The target is a hemerythrin HHE cation binding domain-containing protein from Cyanobacteriota, possibly a single domain of it.

Target sequence: MVATLKDNQRKAIAMKLADMKVLQNQLIANEQKLISAINDGEITKRLQDMLKDDRESLGTIEAAIAKFGTASEPQEKVKNLTQTVDKIMGGSELDLYEKALQHEGMKHQLVMTGMLVHKCAQTAGEDWEEAIDPINKVNFQNRAHQEQLKAVIYALGTRELVGKEPDTSIWAAVEDGIAAAKGLFSGLAS

Starting minibinder sequence: SDEEEKKKALPILIDNFFFVFSSLSGDPELVERIRKEVQRAVDEGKSIREVIRIMNAHYLKLIS

Predicted structure:
């Protein structure tokens, strides 16, 4: 078995995987609340597609945790954050576009955490890489979701802040943004 | 209770905002100016909603 130092490093990766699970669960909860609150068919359809993807991503994270074999608790600060966001998402403190902004920010945080985990496992190699490699798909998908969420935020914000309908071209621009994001991630090793 | 929970929430939301914002911005002078603006709002006793709206306005500008 790996020496004491490698055990500490393995537990650190396991903690980041646990962070990803907690973040992904909260993203699913956020989407459920947003879908129920938003009265716009285009936006709710996109959120429902992202919800389906995020449930699959949760399963991928859980499988990676199980295959990695070392368990850890998530960071206390990440648990506190998700609990706080959950209350904000369910409350009346924020308007809908502001809730979408909070949700998109948490997507970014998950992407950053997942990229770190994946790159660290690639550097370590061996069974670490094998167990964690599927996380790259989660990262790629969440990055694509961020492009969709920018358009959602714009659409909601245009209505809520200006009282006007958003420019319909924003939805076509989303598809271009997703394609561009996929191109940028095509260079990431798997 | 609920008000005490909201008071505990604000530092958590502020810390996370700057973690996310600084990772995207790449402009440490902008981050520091926003940090001072947020701190002034907290020191002035602005509500949690008012502070969140300040942060959200900057985040929206950043990702637009």
């Amino acid at each position: 078995m790996v020496a004491t130092l490698k055990d500490n490093q393995r537990k650190a990766i396991a903690m980041k995987l646990a962070d990803m699970k907690v973040l992904q669960n909260q993203l699913i909860a956020n989407e459920q609340k947003l879908i129920s609150a938003i009265n716009d068919g285009e936006i709710t359809k996109r959120l429902q597609d992202m919800l389906k993807d995020d449930r699959e991503s949760l399963g991928t994270i859980e499988a990676a945790i199980a295959k990695f074999g070392t368990a850890s608790e998530p960071q206390e600060k990440v648990k506190n954050l998700t609990q706080t966001v959950d209350k904000i998402m369910g409350g009346s403190e924020l308007d809908l576009y502001e809730k979408a902004l909070q949700h998109e920010g948490m997507k970014h945080q998950l992407v950053m955490t997942g990229m770190l985990v994946h790159k660290c496992a690639q550097t370590a190699g061996e069974d670490w890489e094998e167990a964690i490699d599927p996380i790259n798909k989660v990262n790629f998908q969440n990055r694509a979701h961020q492009e969709q969420l920018k358009a959602v935020i714009y659409a909601l914000g245009t209505r809520e802040l200006v009282g006007k309908e958003p420019d319909t071209s924003i939805w076509a621009a989303v598809e271009d943004g997703i394609a561009a994001a996929k191109g940028l991630f095509s260079g990431l090793a798997s | 209770s609920d008000e005490e929970e909201k008071k505990k929430a604000l530092p958590i939301l502020i810390d996370n905002f700057f973690f996310v914002f600084s990772s995207l911005s790449g402009d440490p002078e902008l981050v520091e100016r926003i940090r001072k603006e947020v701190q002034r709002a907290v020191d002035e006793g602005k509500s949690i909603r008012e502070v969140i709206r300040i942060m959200n306005a900057h985040y929206l500008k950043l990702i637009s």

All structures and binding outcomes described here were computed from modeled complexes, and none was measured.

The first variant carried I63R, in helix 3 of the binder, and the substitution was predicted to harm binding. I63 had packed against the target's K150, whereas the arginine formed a salt bridge with the target's E104 instead. The new charge pair apparently did not make up for losing a nonpolar side chain beside the lysine. The starting design remained the template, the design on which the next substitution was made.

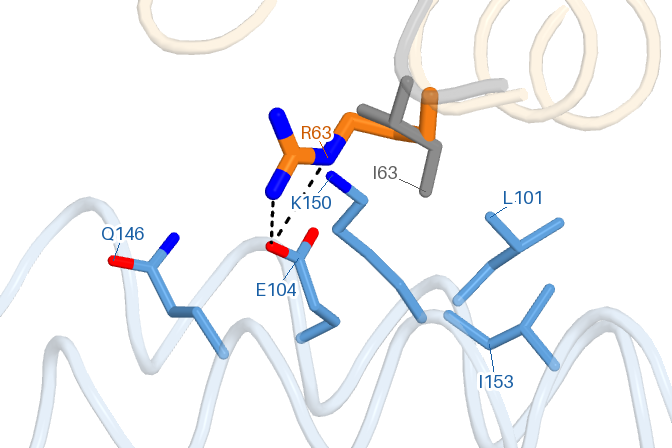
I63R with target residues L101, E104, Q146, K150 and I153, showing the old side chain in gray, the new one in orange and the target's residues in blue. The close-ups each come from a single predicted structure, whose polar contacts are dashed; only those that persist from model to model count as bonds in the text.

Of the template and the L24R variant, altered in helix 1, the better predicted binder was the variant, by a wide margin. Leucine had only packed against the target's H108. Arginine kept that contact and added a salt bridge to the target's E104, despite lying near the like-charged target residue R143. Its long stem probably stood in for leucine while its tip reached the acid. This variant became the template.

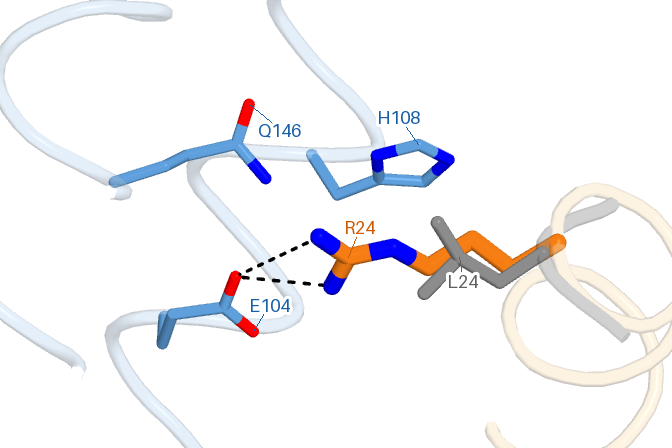
L24R with target residues E104, H108 and Q146.

Relative to the template, N56S in helix 3 made the modeled interaction neither stronger nor weaker. Asparagine had hydrogen-bonded to the target's E98 and packed against L101, while the shorter serine only grazed them. Those contacts seemed to contribute little in this setting, and N56 was retained.

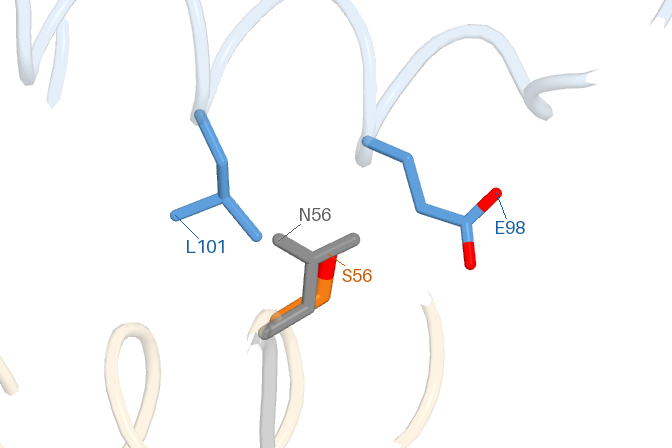
N56S with target residues E98 and L101.

Versus the template, the Y59F variant was expected to be the weaker binder. The phenylalanine ring in helix 3 still rested on the target's L101 and G105, but tyrosine's packing and hydrogen bond with E104 were gone. Since the two residues differ only by a hydroxyl, a polar tip probably mattered here. The template kept Y59.

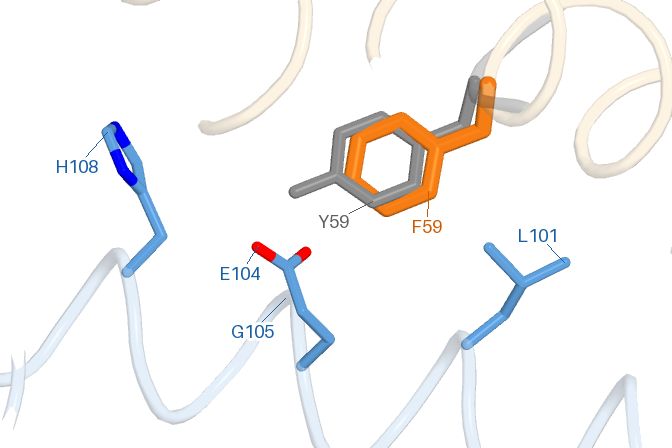
Y59F with target residues L101, E104, G105 and H108.

For predicted binding, R53K in helix 3 was inconsequential. Lysine formed the same salt bridges as arginine, to the target's D95 and E98, suggesting that either positive side chain suited this acidic patch. The substitution was not carried forward.

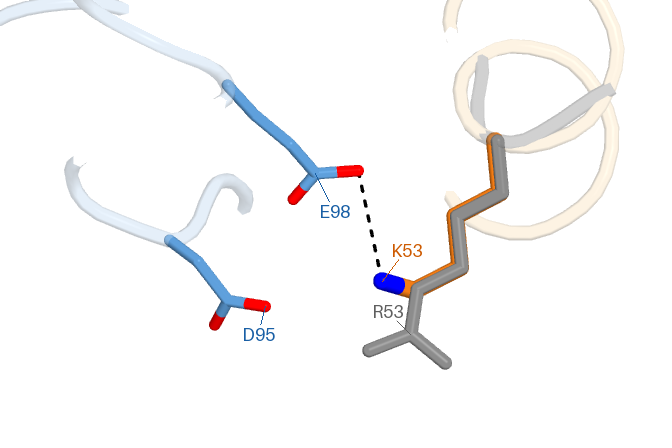
R53K with target residues D95 and E98.

Between the template and the I63D variant, the predictions strongly favored the template. Isoleucine had lain loosely among the target's L101, E104, K150 and I153, and aspartate packed against K150 and formed a salt bridge with it. Elsewhere, the binder's V20 gained contact with the target's G105 as Y59 lost it. As with I63R, a new salt bridge brought no benefit, perhaps because a charge sheds water at a high cost in this partly nonpolar site. I63 stayed.

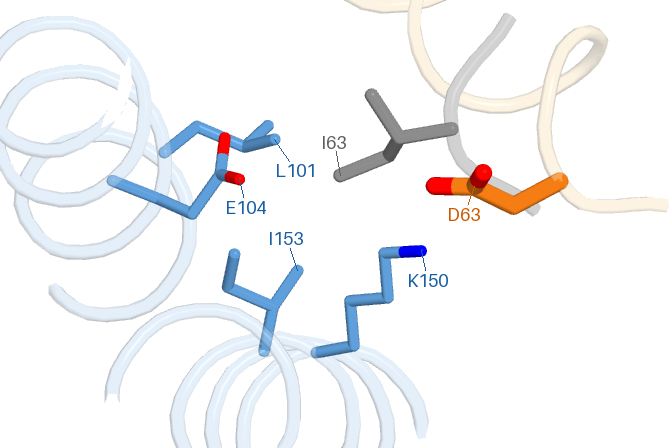
I63D with target residues L101, E104, K150 and I153.

L13E, in helix 1, made the predicted interaction much weaker. Leucine had packed against the target's T84 and I88. With glutamate, the binder could not be placed on the target with confidence, so no new contacts could be assigned. Burying a carboxylate against this largely nonpolar surface was the likely problem, and the template was unchanged.

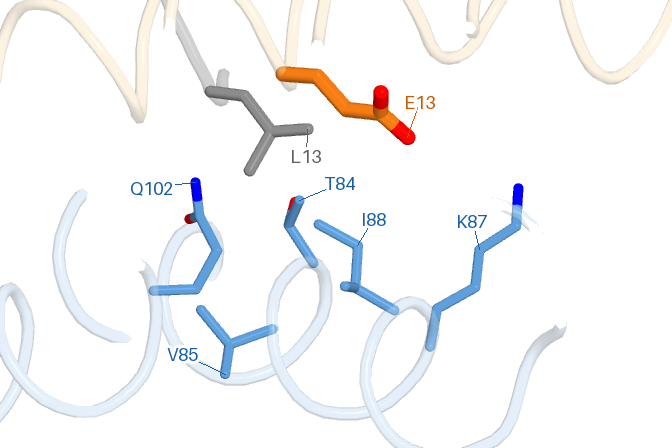
L13E with target residues T84, V85, K87, I88 and Q102.

The variant combining F19Y and I63L was expected to bind about as well as the template. In helix 1, tyrosine preserved phenylalanine's contact with the target's Q109 and also reached M112. Leucine at position 63 packed against the target's E104, which isoleucine had only brushed. Both conservative changes appeared tolerable, although opposing effects could have canceled. Neither was kept.

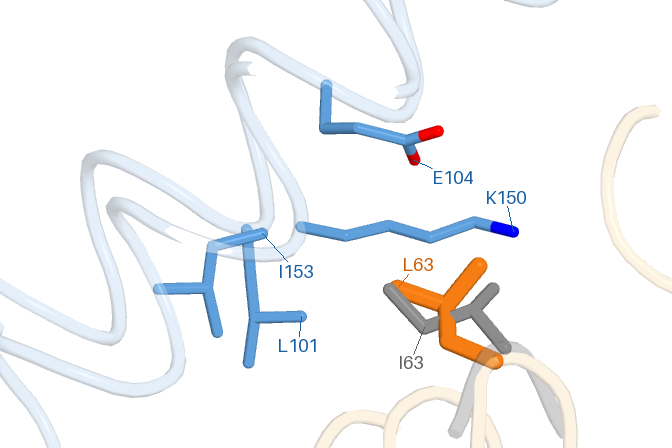
I63L with target residues L101, E104, K150 and I153.

F19P was harmful to modeled binding. Phenylalanine had rested on the target's Q109, whereas proline made no lasting contact with the target. Proline also lacks the backbone NH needed for helical hydrogen bonding, so disturbance of helix 1 may have mattered more than the missing contact. F19 remained in the template.

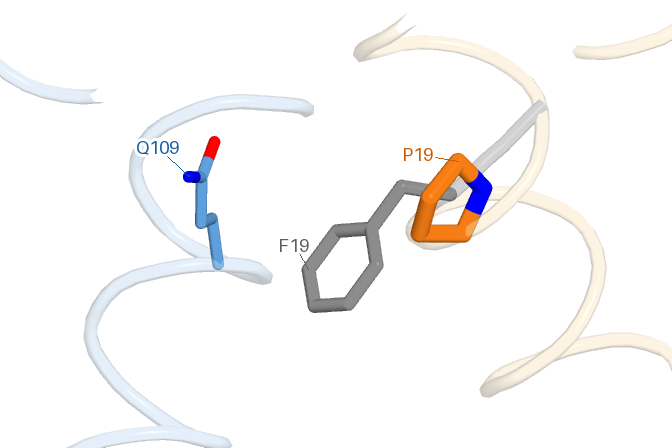
F19P with target residue Q109.

Of the template and the L60I variant, neither was the better predicted binder. Isoleucine in helix 3 maintained leucine's packing against the target's L101 and additionally touched Y97. Either nonpolar shape seemed to fit, and the substitution was set aside.

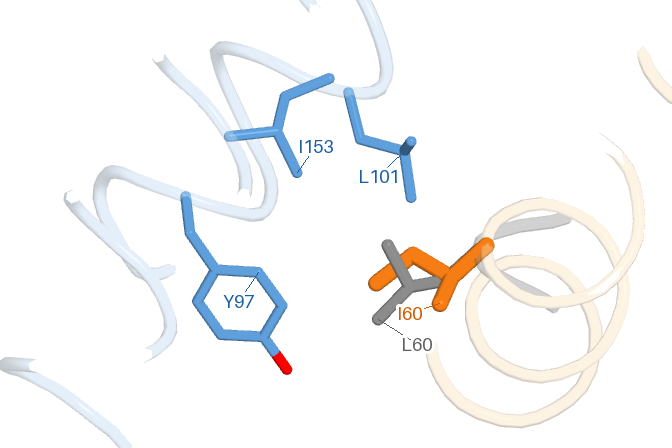
L60I with target residues Y97, L101 and I153.

Together, R49S and N56I in helix 3 weakened the modeled interaction. Serine lost arginine's salt bridge to the target's D95 and its hydrogen bond to the E93 backbone, although the binder's R53 picked up a bond to that backbone. Isoleucine traded asparagine's hydrogen bond with the target's E98 for packing against L94, E98 and L101. The binder's L13 also lost contact with the target's I88. Losing polar contacts at an acidic patch was a plausible cause, but the blame could not be divided between the substitutions, and both were dropped.

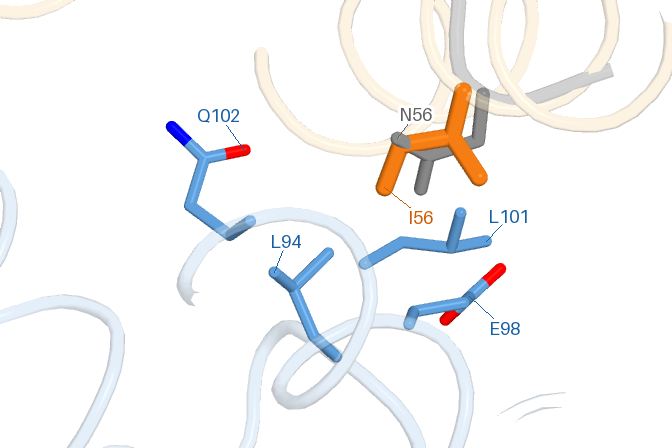
N56I with target residues L94, E98, L101 and Q102.

With E5D and R24D, both in helix 1, the variant was predicted to be a far weaker binder than the template. The shorter acid at position 5 scarcely reached the target's K87, formerly its salt-bridge partner. D24 packed against and hydrogen-bonded to the target's H108, but the bridge to E104 was lost. The binder's R49 gained packing against the target's E93. Reversing the charge near E104 was probably costly, given the result with L24R, though E5D may have contributed. The template stood.

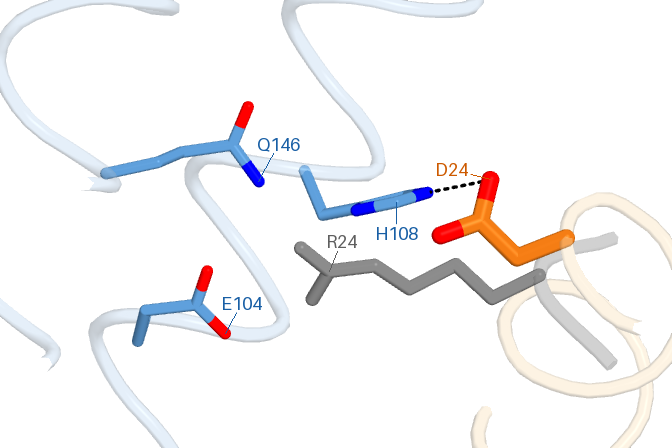
R24D with target residues E104, H108 and Q146.

The pair A9M and Y59R was beneficial for predicted binding. In helix 1, alanine had hardly reached the target's T84, while methionine packed against both T84 and I88. R59 kept tyrosine's contact with the target's L101 but gave up those with E104 and G105. The binder's I63 settled against the target's K150 and I153, while salt bridges from binder K6 to target E93 and binder R49 to target D95 disappeared.

Methionine may have filled vacant nonpolar space, and arginine, unlike phenylalanine, offered a polar tip near an acidic surface. Neither substitution was tested alone, so the credit could not be assigned. This variant became the template.

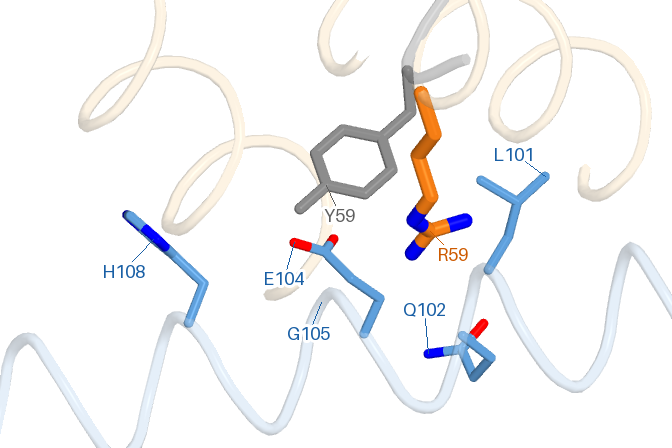
Y59R with target residues L101, Q102, E104, G105 and H108.

Between the template and the variant with I12L and N16S in helix 1, the template was by far the better predicted binder. I12 had packed against the target's N80 and L81, but leucine merely grazed T84. S16 still touched the target's L81 but lacked asparagine's hydrogen bond to Q109.

The binder's E5, M9 and F19 also lost contacts with the target's K87, T84 and M112, respectively. Meanwhile, binder K6 regained target E93, and binder F19 met target K77 and V78. Such widespread changes suggested that helix 1 had shifted, through either substitution or both. Neither was adopted.

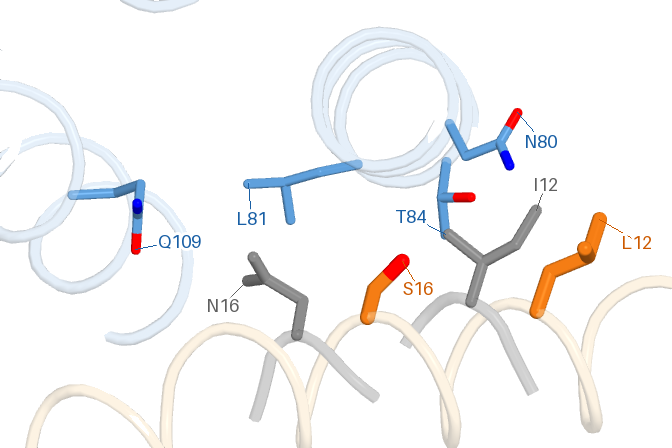
I12L and N16S with target residues N80, L81, T84 and Q109.

Made on the template containing M9 and R59, N56S strengthened the predicted interaction. Here asparagine had packed against the target's E98 and L101 without a hydrogen bond. Serine gave up L101 but both packed against and hydrogen-bonded to E98, and the salt bridges from binder K6 to target E93 and binder R49 to target D95 returned. The smaller side chain may have let the altered interface settle, which would explain why a previously neutral substitution now helped. This variant became the template.

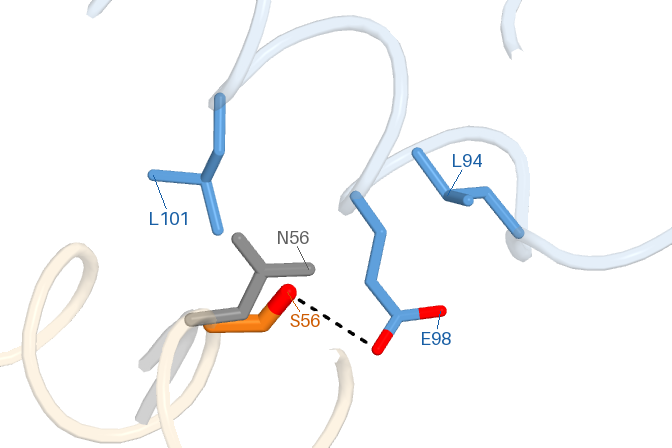
N56S with target residues L94, E98 and L101.

Versus the template, the F19L variant was expected to be an equally good binder. Leucine made only glancing contact with the target's Q109, against which phenylalanine had packed. That contact therefore seemed dispensable, supporting the idea that proline's cost came from the backbone. F19 was retained.

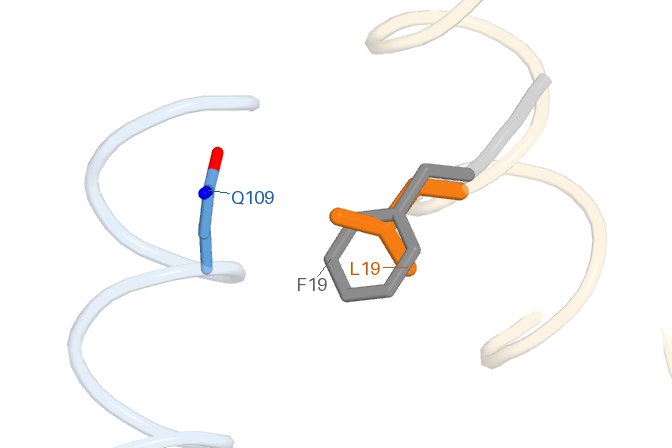
F19L with target residue Q109.

The best design overall carried A9M, L24R, N56S and Y59R. It had a confidently modeled interface and was predicted to bind far better than the starting design.

Final sequence: SDEEEKKKMLPILIDNFFFVFSSRSGDPELVERIRKEVQRAVDEGKSIREVIRIMSAHRLKLIS

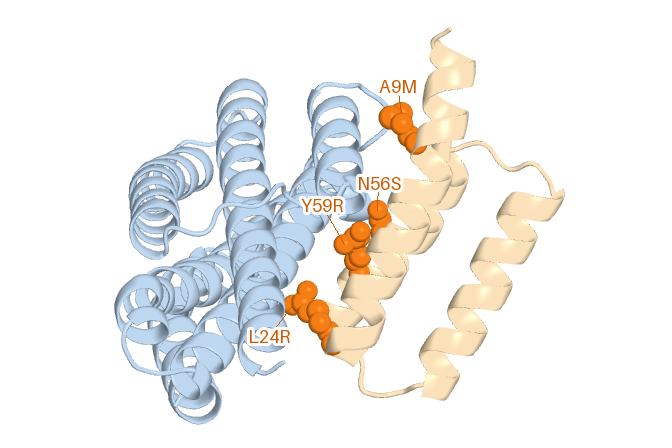
The final complex, with the target in pale blue, the binder in pale orange and the side chains that differ from the start as orange spheres.

On helix 1, the predictions favored nonpolar side chains at binder positions 9, 12 and 13, covering the target's N80, L81, T84 and I88, with I12 and N16 best preserved as a pair. The clearest gain from a single substitution came from arginine at position 24, which lay against the target's H108 and paired with E104. Position 19 accepted aromatic or aliphatic residues.

On helix 3, the predictions favored positive side chains at binder positions 49 and 53, near the target's D95 and E98, and a small hydrogen-bonding serine at 56 once M9 and R59 were present. Position 59 appeared to suit a large residue with a polar tip over the target's L101, and positions 60 and 63 suited leucine or isoleucine.

The predictions disfavored an acid at binder position 13, proline at 19, phenylalanine at 59 and either charge at 63. Variants that shortened E5 while making position 24 acidic, or removed R49 while placing isoleucine at 56, also fared worse. A salt bridge seemed most useful where it added to existing packing, as it did at position 24.